# Fitting a nanobody to a Nocardia FCD domain-containing protein

The target is an FCD domain-containing protein from Nocardia, possibly just one domain of it: MTWTELHQRTDIVHTVLARAQVDPNDPGLFAGLPDLDRLFGGVDGLLRALANRWDNHLRVKVEQAEFDGKTLVEAYLELAAEQPALRALLDAHTAIGQTTRDRALAR

The starting binder is a 116-residue nanobody: QVQLVESGGGLVQPGGRLRLSCAASGFASGDIVMQWYRQSPGTERELVAAIDIDAGDTDYGDSVKGRFTISRDNAKTTVYLEMNSLKPEDTATYYCSAYYPKKDYWGRGTQVTVSS

Backbone model:
Amino acid sequence: MTWTELHQRTDIVHTVLARAQVDPNDPGLFAGLPDLDRLFGGVDGLLRALANRWDNHLRVKVEQAEFDGKTLVEAYLELAAEQPALRALLDAHTAIGQTTRDRALAR
Amino acid sequence: QVQLVESGGGLVQPGGRLRLSCAASGFASGDIVMQWYRQSPGTERELVAAIDIDAGDTDYGDSVKGRFTISRDNAKTTVYLEMNSLKPEDTATYYCSAYYPKKDYWGRGTQVTVSS
């Protein structure tokens, strides 16, 4: 992946997260994203990338929580408070996001 | 406050190695492209390496491919540049940079000198 593509992907992610911060159900949430198909493989690819971002951050949070004597629920809630737009977007648009939340909160 | 603090620069002989570090703080959560640039007196800044901090995808300048490696720690707050097979032409001030939604942030730089 080139430096330019790294920047273009980052710009798309921040645009979508900024929109989701206002309204995660905005009908224009994924509209007008330059080169989305090439950079992510479309909206489905973007959603997978965002879900992977959440899972990677949660894994780090869980590892730290185990060290600190915190629960999985506490780790999840801390991450959700740090990245509320990402959590809201995933809750609204992916089954994986809802499953992860359901597991964390079931405890 | 956004801060980028480089370390690990120094004087090394040709063929030697160095590891630069860039500690990043003050960024809100989000996708960040971390970068190393270098500049010698009288020249323009040159891209050395870049990494998407979350996805791990990388890019390198042609003059350093195969010799330099960019990486990040598990917490994704520190970025490293492992420099091997150093040449006198690698002598420069090395700057850590972060791209975080349409704005570039810069460190103060760390000096690398490759000389006999």

The site is mostly helical. One stretch of the target presents Trp3, Leu6, His7, Arg9, Thr10, Asp11, Val13 and His14, with Met1 and Thr2 in a loop just ahead of it. A second presents Arg53, Asn56 and His57. The nanobody meets them with its three binding loops, CDR1, CDR2 and CDR3, and a little of its framework. Numbering runs sequentially along each chain and follows no antibody scheme.

All structures and effects on binding here are computed, and none has been tested experimentally. Each trial edits the baseline, meaning the best design so far, and is compared with it.

## CDR3 and its neighbors along the N-terminal helix

Trial 1 is Asp57Ser/Tyr99Leu/Pro101Arg, likely a far poorer binder than the baseline. In the starting nanobody, Asp57 of CDR2 lies against the target's Met1. In CDR3, Pro101 rests on target His14, while Tyr99 covers His7, Thr10 and Asp11 and hydrogen-bonds to Asp11. Leucine has neither the ring nor the hydroxyl for that job, but the variant has no reliable modeled pose, and the three edits cannot be separated.

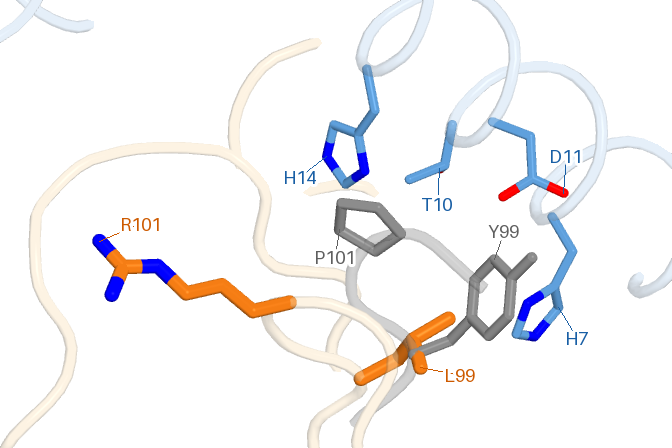
Tyr99Leu and Pro101Arg near target His7, Thr10, Asp11 and His14, with old side chains in gray, new ones in orange and target residues in blue. Each close-up shows one of several predicted models, with close polar atoms joined by dashes; the description keeps to bonds found in a majority of the models.

For trial 2, Ser29Asp/Pro101Leu, the prediction is essentially unaltered binding. Leucine leans on the target's His14 as proline did, suggesting that this contact does not need proline's ring. Position 29 in CDR1 stays peripheral, with serine grazing target Gln83 and aspartate grazing Glu82 and Gln83. Neither edit is kept.

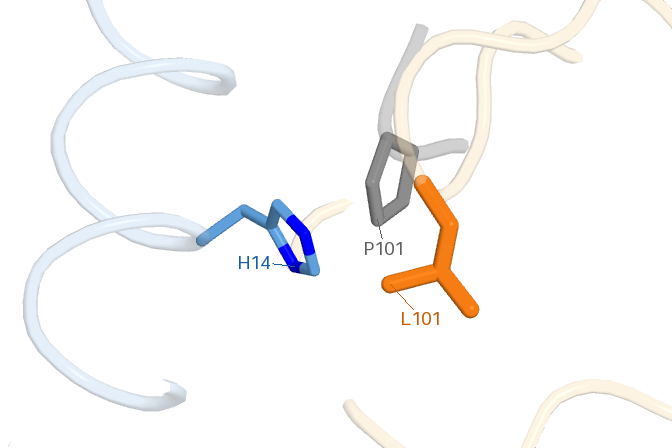
Pro101Leu beside target His14.

Predicted binding after trial 3, Ile51Tyr/Asp59Trp/Tyr99Asn, is far worse than the baseline's. In CDR2, Ile51 only brushes the target's Leu6, but Asp59 sits against Thr2 and hydrogen-bonds to the backbone of Trp3. The variant puts bulky rings at both positions while removing the one at 99. Any of these could explain why it finds no convincing placement.

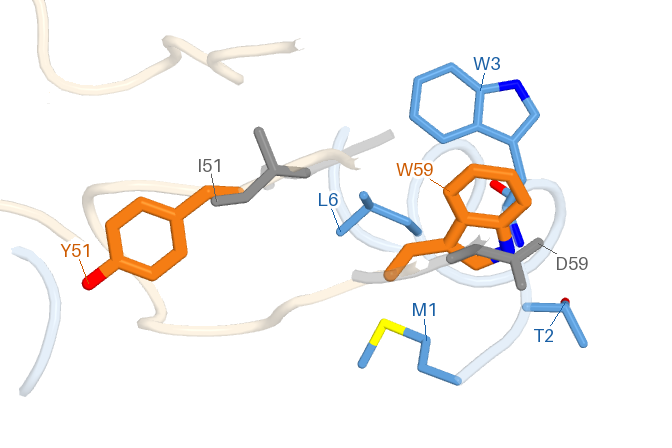
Asp59Trp and Ile51Tyr with target Met1, Thr2, Trp3 and Leu6.

In trial 4, Val33His is expected to compromise affinity severely. The binder's Val33, in CDR1, nestles against target Leu6 and His7, and with histidine there the complex cannot be modeled with confidence. This edit stands alone, so the inference is fairly direct: a larger, more polar ring seems ill suited to a spot filled by a compact hydrophobic side chain.

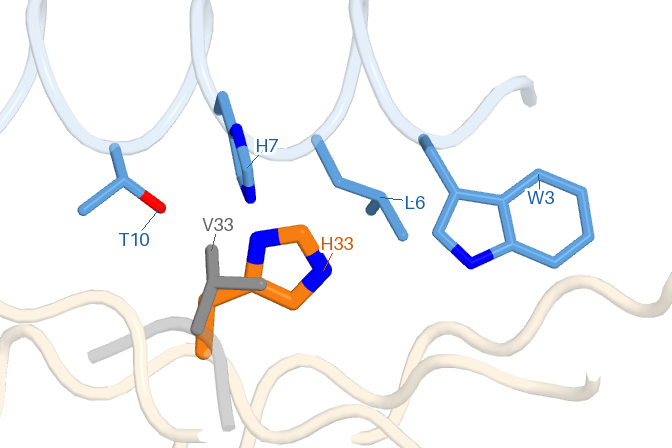
Val33His among target Trp3, Leu6, His7 and Thr10.

Once Tyr99Asp is made in trial 5, the predicted interaction is badly undermined. No dependable pose remains. Aspartate is too short to cover the target's His7 and Thr10 as tyrosine does, and it would bring a negative charge toward Asp11, tyrosine's hydrogen-bond partner. Lost packing and repulsion could both contribute.

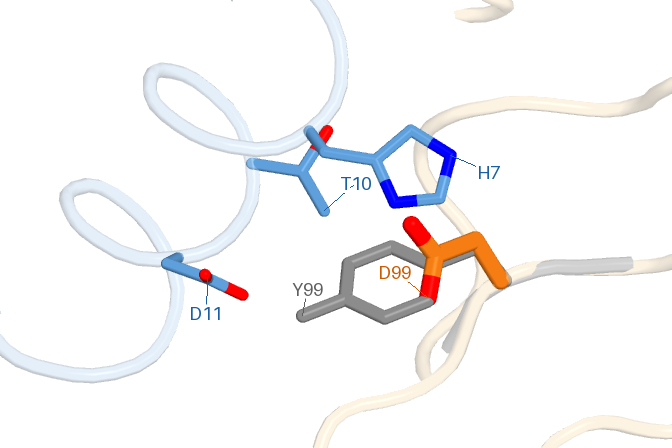
Tyr99Asp laid onto the earlier design's pose, with target His7, Thr10 and Asp11.

## CDR1 and CDR2, from the target's N terminus to Arg53

Trial 6, Asp59Thr, is likely on par with the baseline. Threonine trades aspartate's hydrogen bond to the target's Trp3 backbone for one to the Met1 backbone, and lies against Thr2 and Trp3. Elsewhere, binder Tyr37 gains contact with Trp3 and the backbone of binder Asp54 bonds to target Asn56, while Val33 loses touch with His7. These shifts apparently balance, so a negative charge at 59 looks dispensable. The baseline keeps its aspartate.

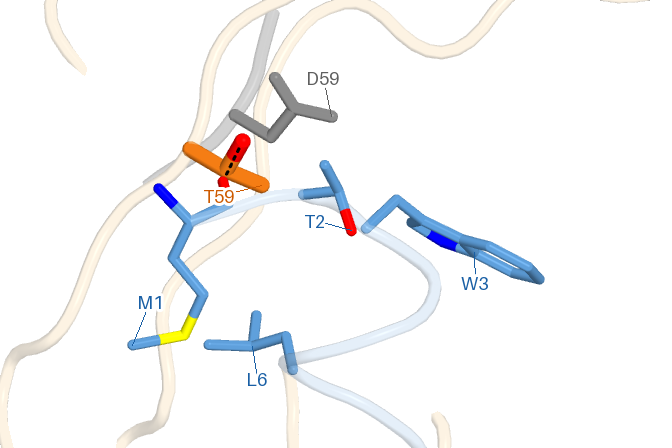
Asp59Thr alongside target Met1, Thr2, Trp3 and Leu6.

Modeling trial 7, Val33Gln/Asp52Glu/Tyr100Ser, gives heavily impaired binding. Glutamine replaces the binder's hydrophobic contact with Leu6 and His7, glutamate lengthens a CDR2 residue that only skims target Leu6 and Thr10, and serine removes a CDR3 ring from His14. No trustworthy pose emerges. The result fits the sensitivity already seen at position 33, without isolating it.

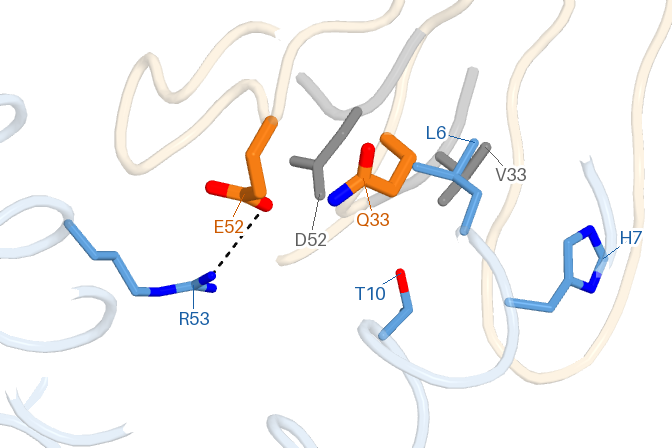
Val33Gln and Asp52Glu near target Leu6, His7, Thr10 and Arg53.

Computed binding after trial 8, Asp31Arg/Asp52Ile/Asp59Phe, is worse than the baseline's. The binder's Asp31, in CDR1, touches target His14 and forms a salt bridge with Arg53, so arginine here could set like charges against each other. Isoleucine makes the marginal contact at 52 hydrophobic, and phenylalanine at 59 cannot hydrogen-bond through its side chain. With the pose uncertain, the cause stays open.

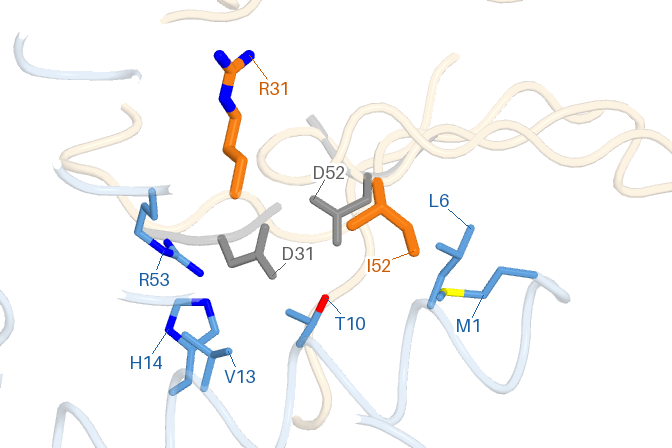
Asp31Arg and Asp52Ile laid onto the earlier design's pose, with target Met1, Leu6, Thr10, Val13, His14 and Arg53.

In trial 9, Asp31Asn is predicted to boost affinity. The residue gives up its salt bridge to target Arg53 and its contact with His14, settling against Val13 instead. The contacts alone do not account for the gain, though a neutral amide may be easier to bury beside a hydrophobic valine than a charged carboxylate. Asn31 joins the baseline.

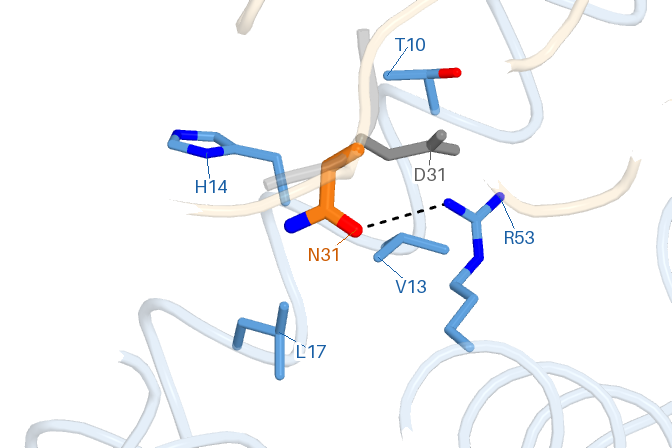
Asp31Asn with target Thr10, Val13, His14, Leu17 and Arg53.

## Aromatic and polar contacts across the site

With Gly30Ile/Asp59Asn/Tyr99Phe in trial 10, the modeled interaction is greatly weakened. The binder's Gly30 has no steady target contact, but isoleucine could restrict the shape of CDR1. Asparagine neutralizes Asp59, which now lies along target Met1, Thr2 and Trp3, and phenylalanine lacks the hydroxyl that bonds to Asp11. The variant has no credible pose, and the hydroxyl is only one of the suspects.

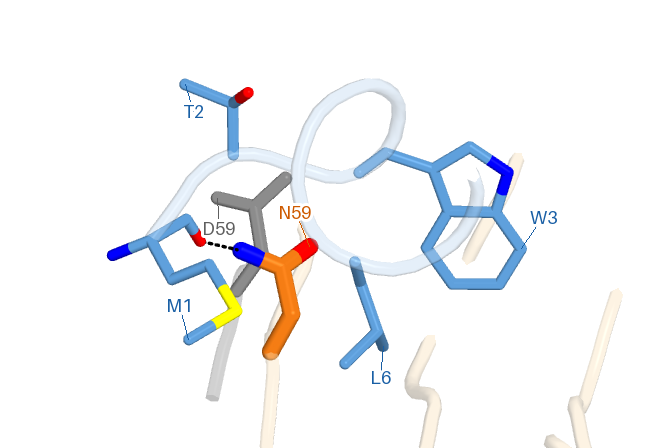
Asp59Asn next to target Met1, Thr2, Trp3 and Leu6.

Trial 11, Tyr99Trp, is likely a poorer binder than the baseline. Tryptophan still covers the target's His7 and Thr10 and adds a hydrogen bond to His7, but it loses both the packing and the hydrogen bond with Asp11. An aromatic ring seems able to hold the pose, while tyrosine's reach to Asp11 appears to be worth more than the replacement bond.

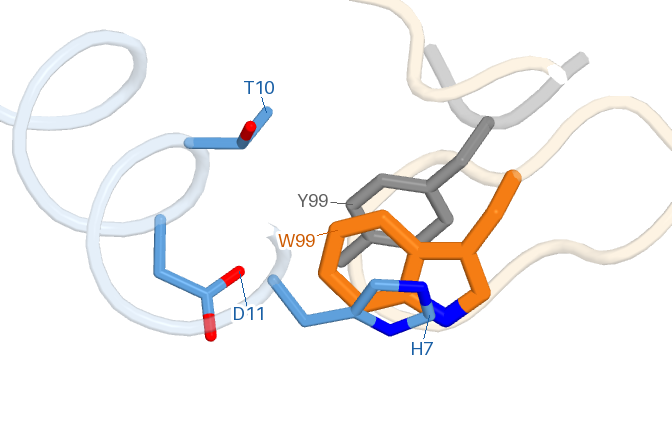
Tyr99Trp against target His7, Thr10 and Asp11.

For trial 12, Gly30Ser/Asp54Glu, the prediction is improved binding. In CDR2, Asp54 lies against target Arg53, forms a salt bridge with it and hydrogen-bonds to His57. The longer glutamate keeps the His57 bond and packs against both residues, although the salt bridge is absent in this model. Ser30 lightly touches His57, and binder Asn31 gains a hydrogen bond to the target's Thr10 backbone. The closer fit may explain the gain, which belongs to the pair, and both edits are carried forward.

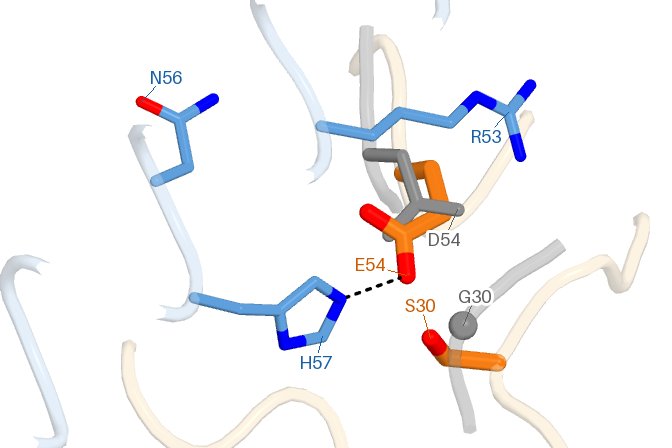
Asp54Glu and Gly30Ser with target Arg53, Asn56 and His57.

Expected binding after trial 13, Asn31Ile/Glu54Asp, falls below the baseline's. Isoleucine keeps contact with the target's Val13 but cannot make Asn31's hydrogen bonds, which now reach both the Thr10 backbone and Arg53. Aspartate at 54 restores the salt bridge to Arg53 and retains the His57 bond, yet no longer packs against His57. Binder Ser30 gains a bond to His57, apparently too little to compensate. Either edit, or both, may be responsible.

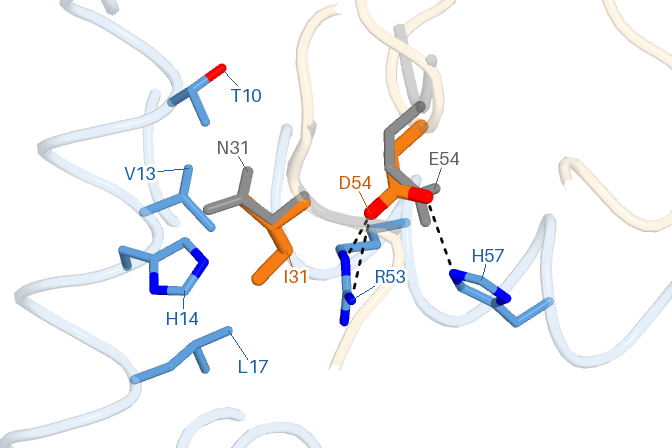
Asn31Ile and Glu54Asp amid target Thr10, Val13, His14, Leu17, Arg53 and His57.

In trial 14, Tyr99Lys is predicted to cut affinity sharply. Lysine could in principle pair with the target's Asp11, but the variant yields no reliable pose. Since both a negative and a positive residue fare badly here, the likely common problem is the missing ring over His7 and Thr10.

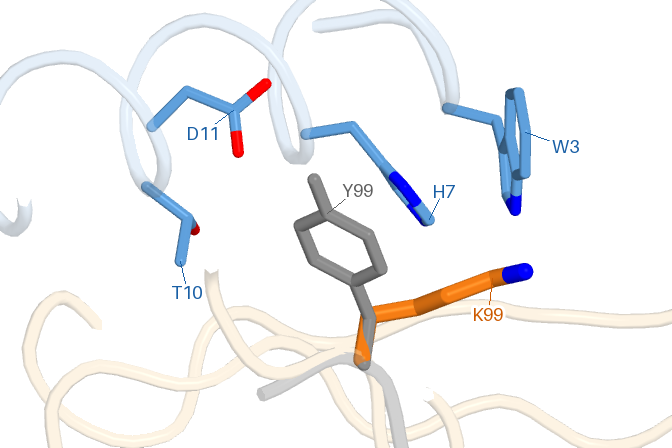
Tyr99Lys laid onto the earlier design's pose, with target Trp3, His7, Thr10 and Asp11.

## The rim of the interface and its neighbors

Once Ser30Asp/Thr58Ile is made in trial 15, the computed interaction is weakened. Binder position 30 grazes target His57 before and after. In CDR2, Thr58 brushes target Met1 and Leu6, whereas isoleucine brushes only Met1. Such small contact changes do not explain the decline.

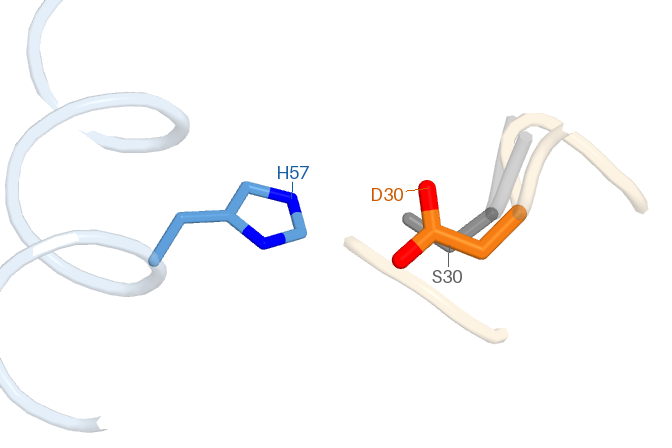
Ser30Asp near target His57.

Trial 16, Thr58Val/Tyr99Pro/Lys102Arg, is likely a much poorer binder than the baseline. Two edits are conservative and alter residues in only faint contact, Thr58 with target Met1 and Leu6, and CDR3's Lys102 with Asp11. Proline removes the aromatic ring at 99 and constrains the backbone. Given the earlier single edits there, it is the leading suspect for the lack of a convincing pose.

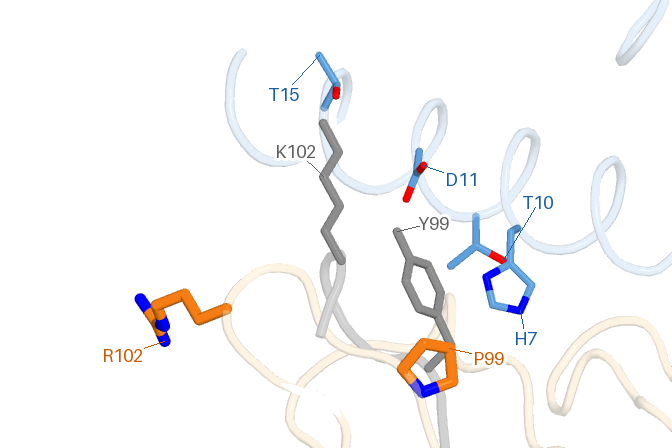
Tyr99Pro and Lys102Arg laid onto the earlier design's pose, with target His7, Thr10, Asp11 and Thr15.

Modeling trial 17, Ser29Asp/Ile53Leu/Pro101Arg, gives improved binding. Binder positions 29 and 53 make no steady target contact before or after, and Arg101 rests on the target's His14 just as proline did. The contacts leave the gain unexplained, and no edit can claim it alone. All three enter the baseline. Pro101Arg was also part of trial 1, a reminder that a poor combination says little about each member.

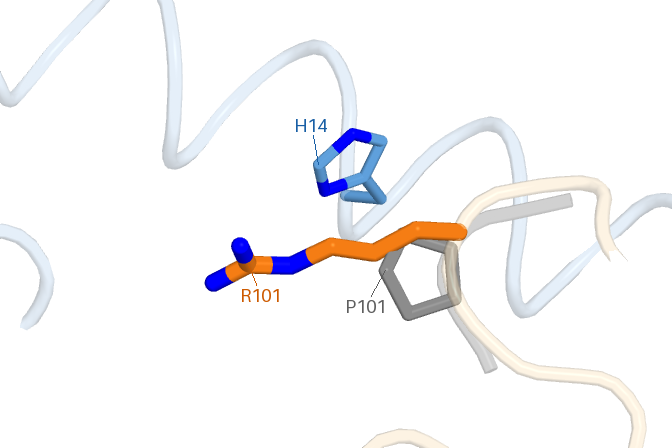
Pro101Arg beside target His14.

Predicted binding after trial 18, Ala50Val/Arg101Phe, is worse than the baseline's. In CDR2, valine packs against target Trp3 and Leu6, which alanine only skims. Phe101 touches Asp11 as well as His14, and binder Tyr100 gains contact with His14. However, binder Tyr37 loses its hydrogen bond to Trp3, and Asp59 loses both its Thr2 contact and its bond to the Trp3 backbone. Valine may crowd this corner, though the loss of arginine could also matter.

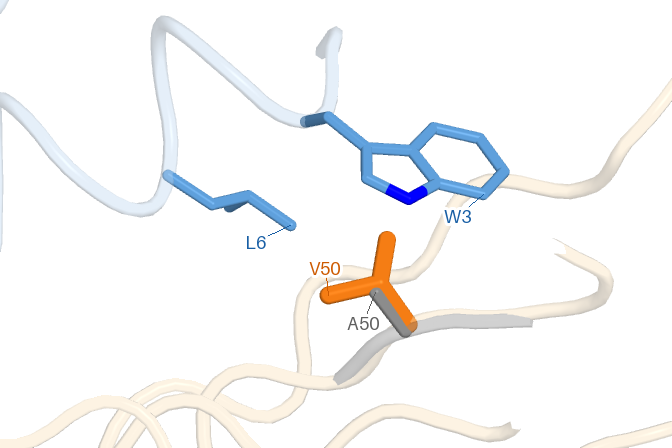
Ala50Val against target Trp3 and Leu6.

## What this target wants

The best design comes from trial 17. It carries Ser29Asp/Gly30Ser/Asp31Asn/Ile53Leu/Asp54Glu/Pro101Arg, has a confidently modeled interface and is predicted to bind far better than the starting nanobody.

Its sequence is: QVQLVESGGGLVQPGGRLRLSCAASGFADSNIVMQWYRQSPGTERELVAAIDLEAGDTDYGDSVKGRFTISRDNAKTTVYLEMNSLKPEDTATYYCSAYYRKKDYWGRGTQVTVSS

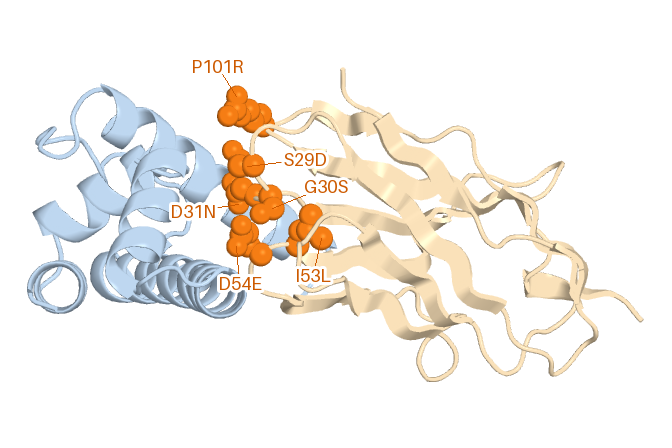
The whole final complex, with the target in pale blue, the binder in pale orange and side chains that differ from the start as orange spheres.

Along the target's N-terminal helix, the predictions favor tyrosine at binder position 99, with its ring against His7 and its hydroxyl toward Asp11, and a compact hydrophobic valine at 33 against Leu6 and His7. Charged residues at 99 and histidine at 33 are the clearest things to avoid, and even tryptophan at 99 falls short.

Around target Arg53, they favor a neutral asparagine at binder position 31, which touches Val13 and hydrogen-bonds to Arg53 and the Thr10 backbone. They also favor glutamate at 54, adopted together with Ser30. In the final model, that glutamate packs against Arg53 and His57, with a salt bridge to the former and a hydrogen bond to the latter.

At the target's N terminus, the binder's Gln35, Tyr37 and Leu47 surround Trp3, and Asp57 touches Met1, though none of these is tested alone. Position 59 does comparably with aspartate or threonine, both small and able to hydrogen-bond to the target backbone. Added bulk at 50 or 59 appears only in combinations that fare worse, so it warrants caution. Position 101 looks more permissive, reaching His14 with several kinds of side chain, and the best predicted design has arginine there.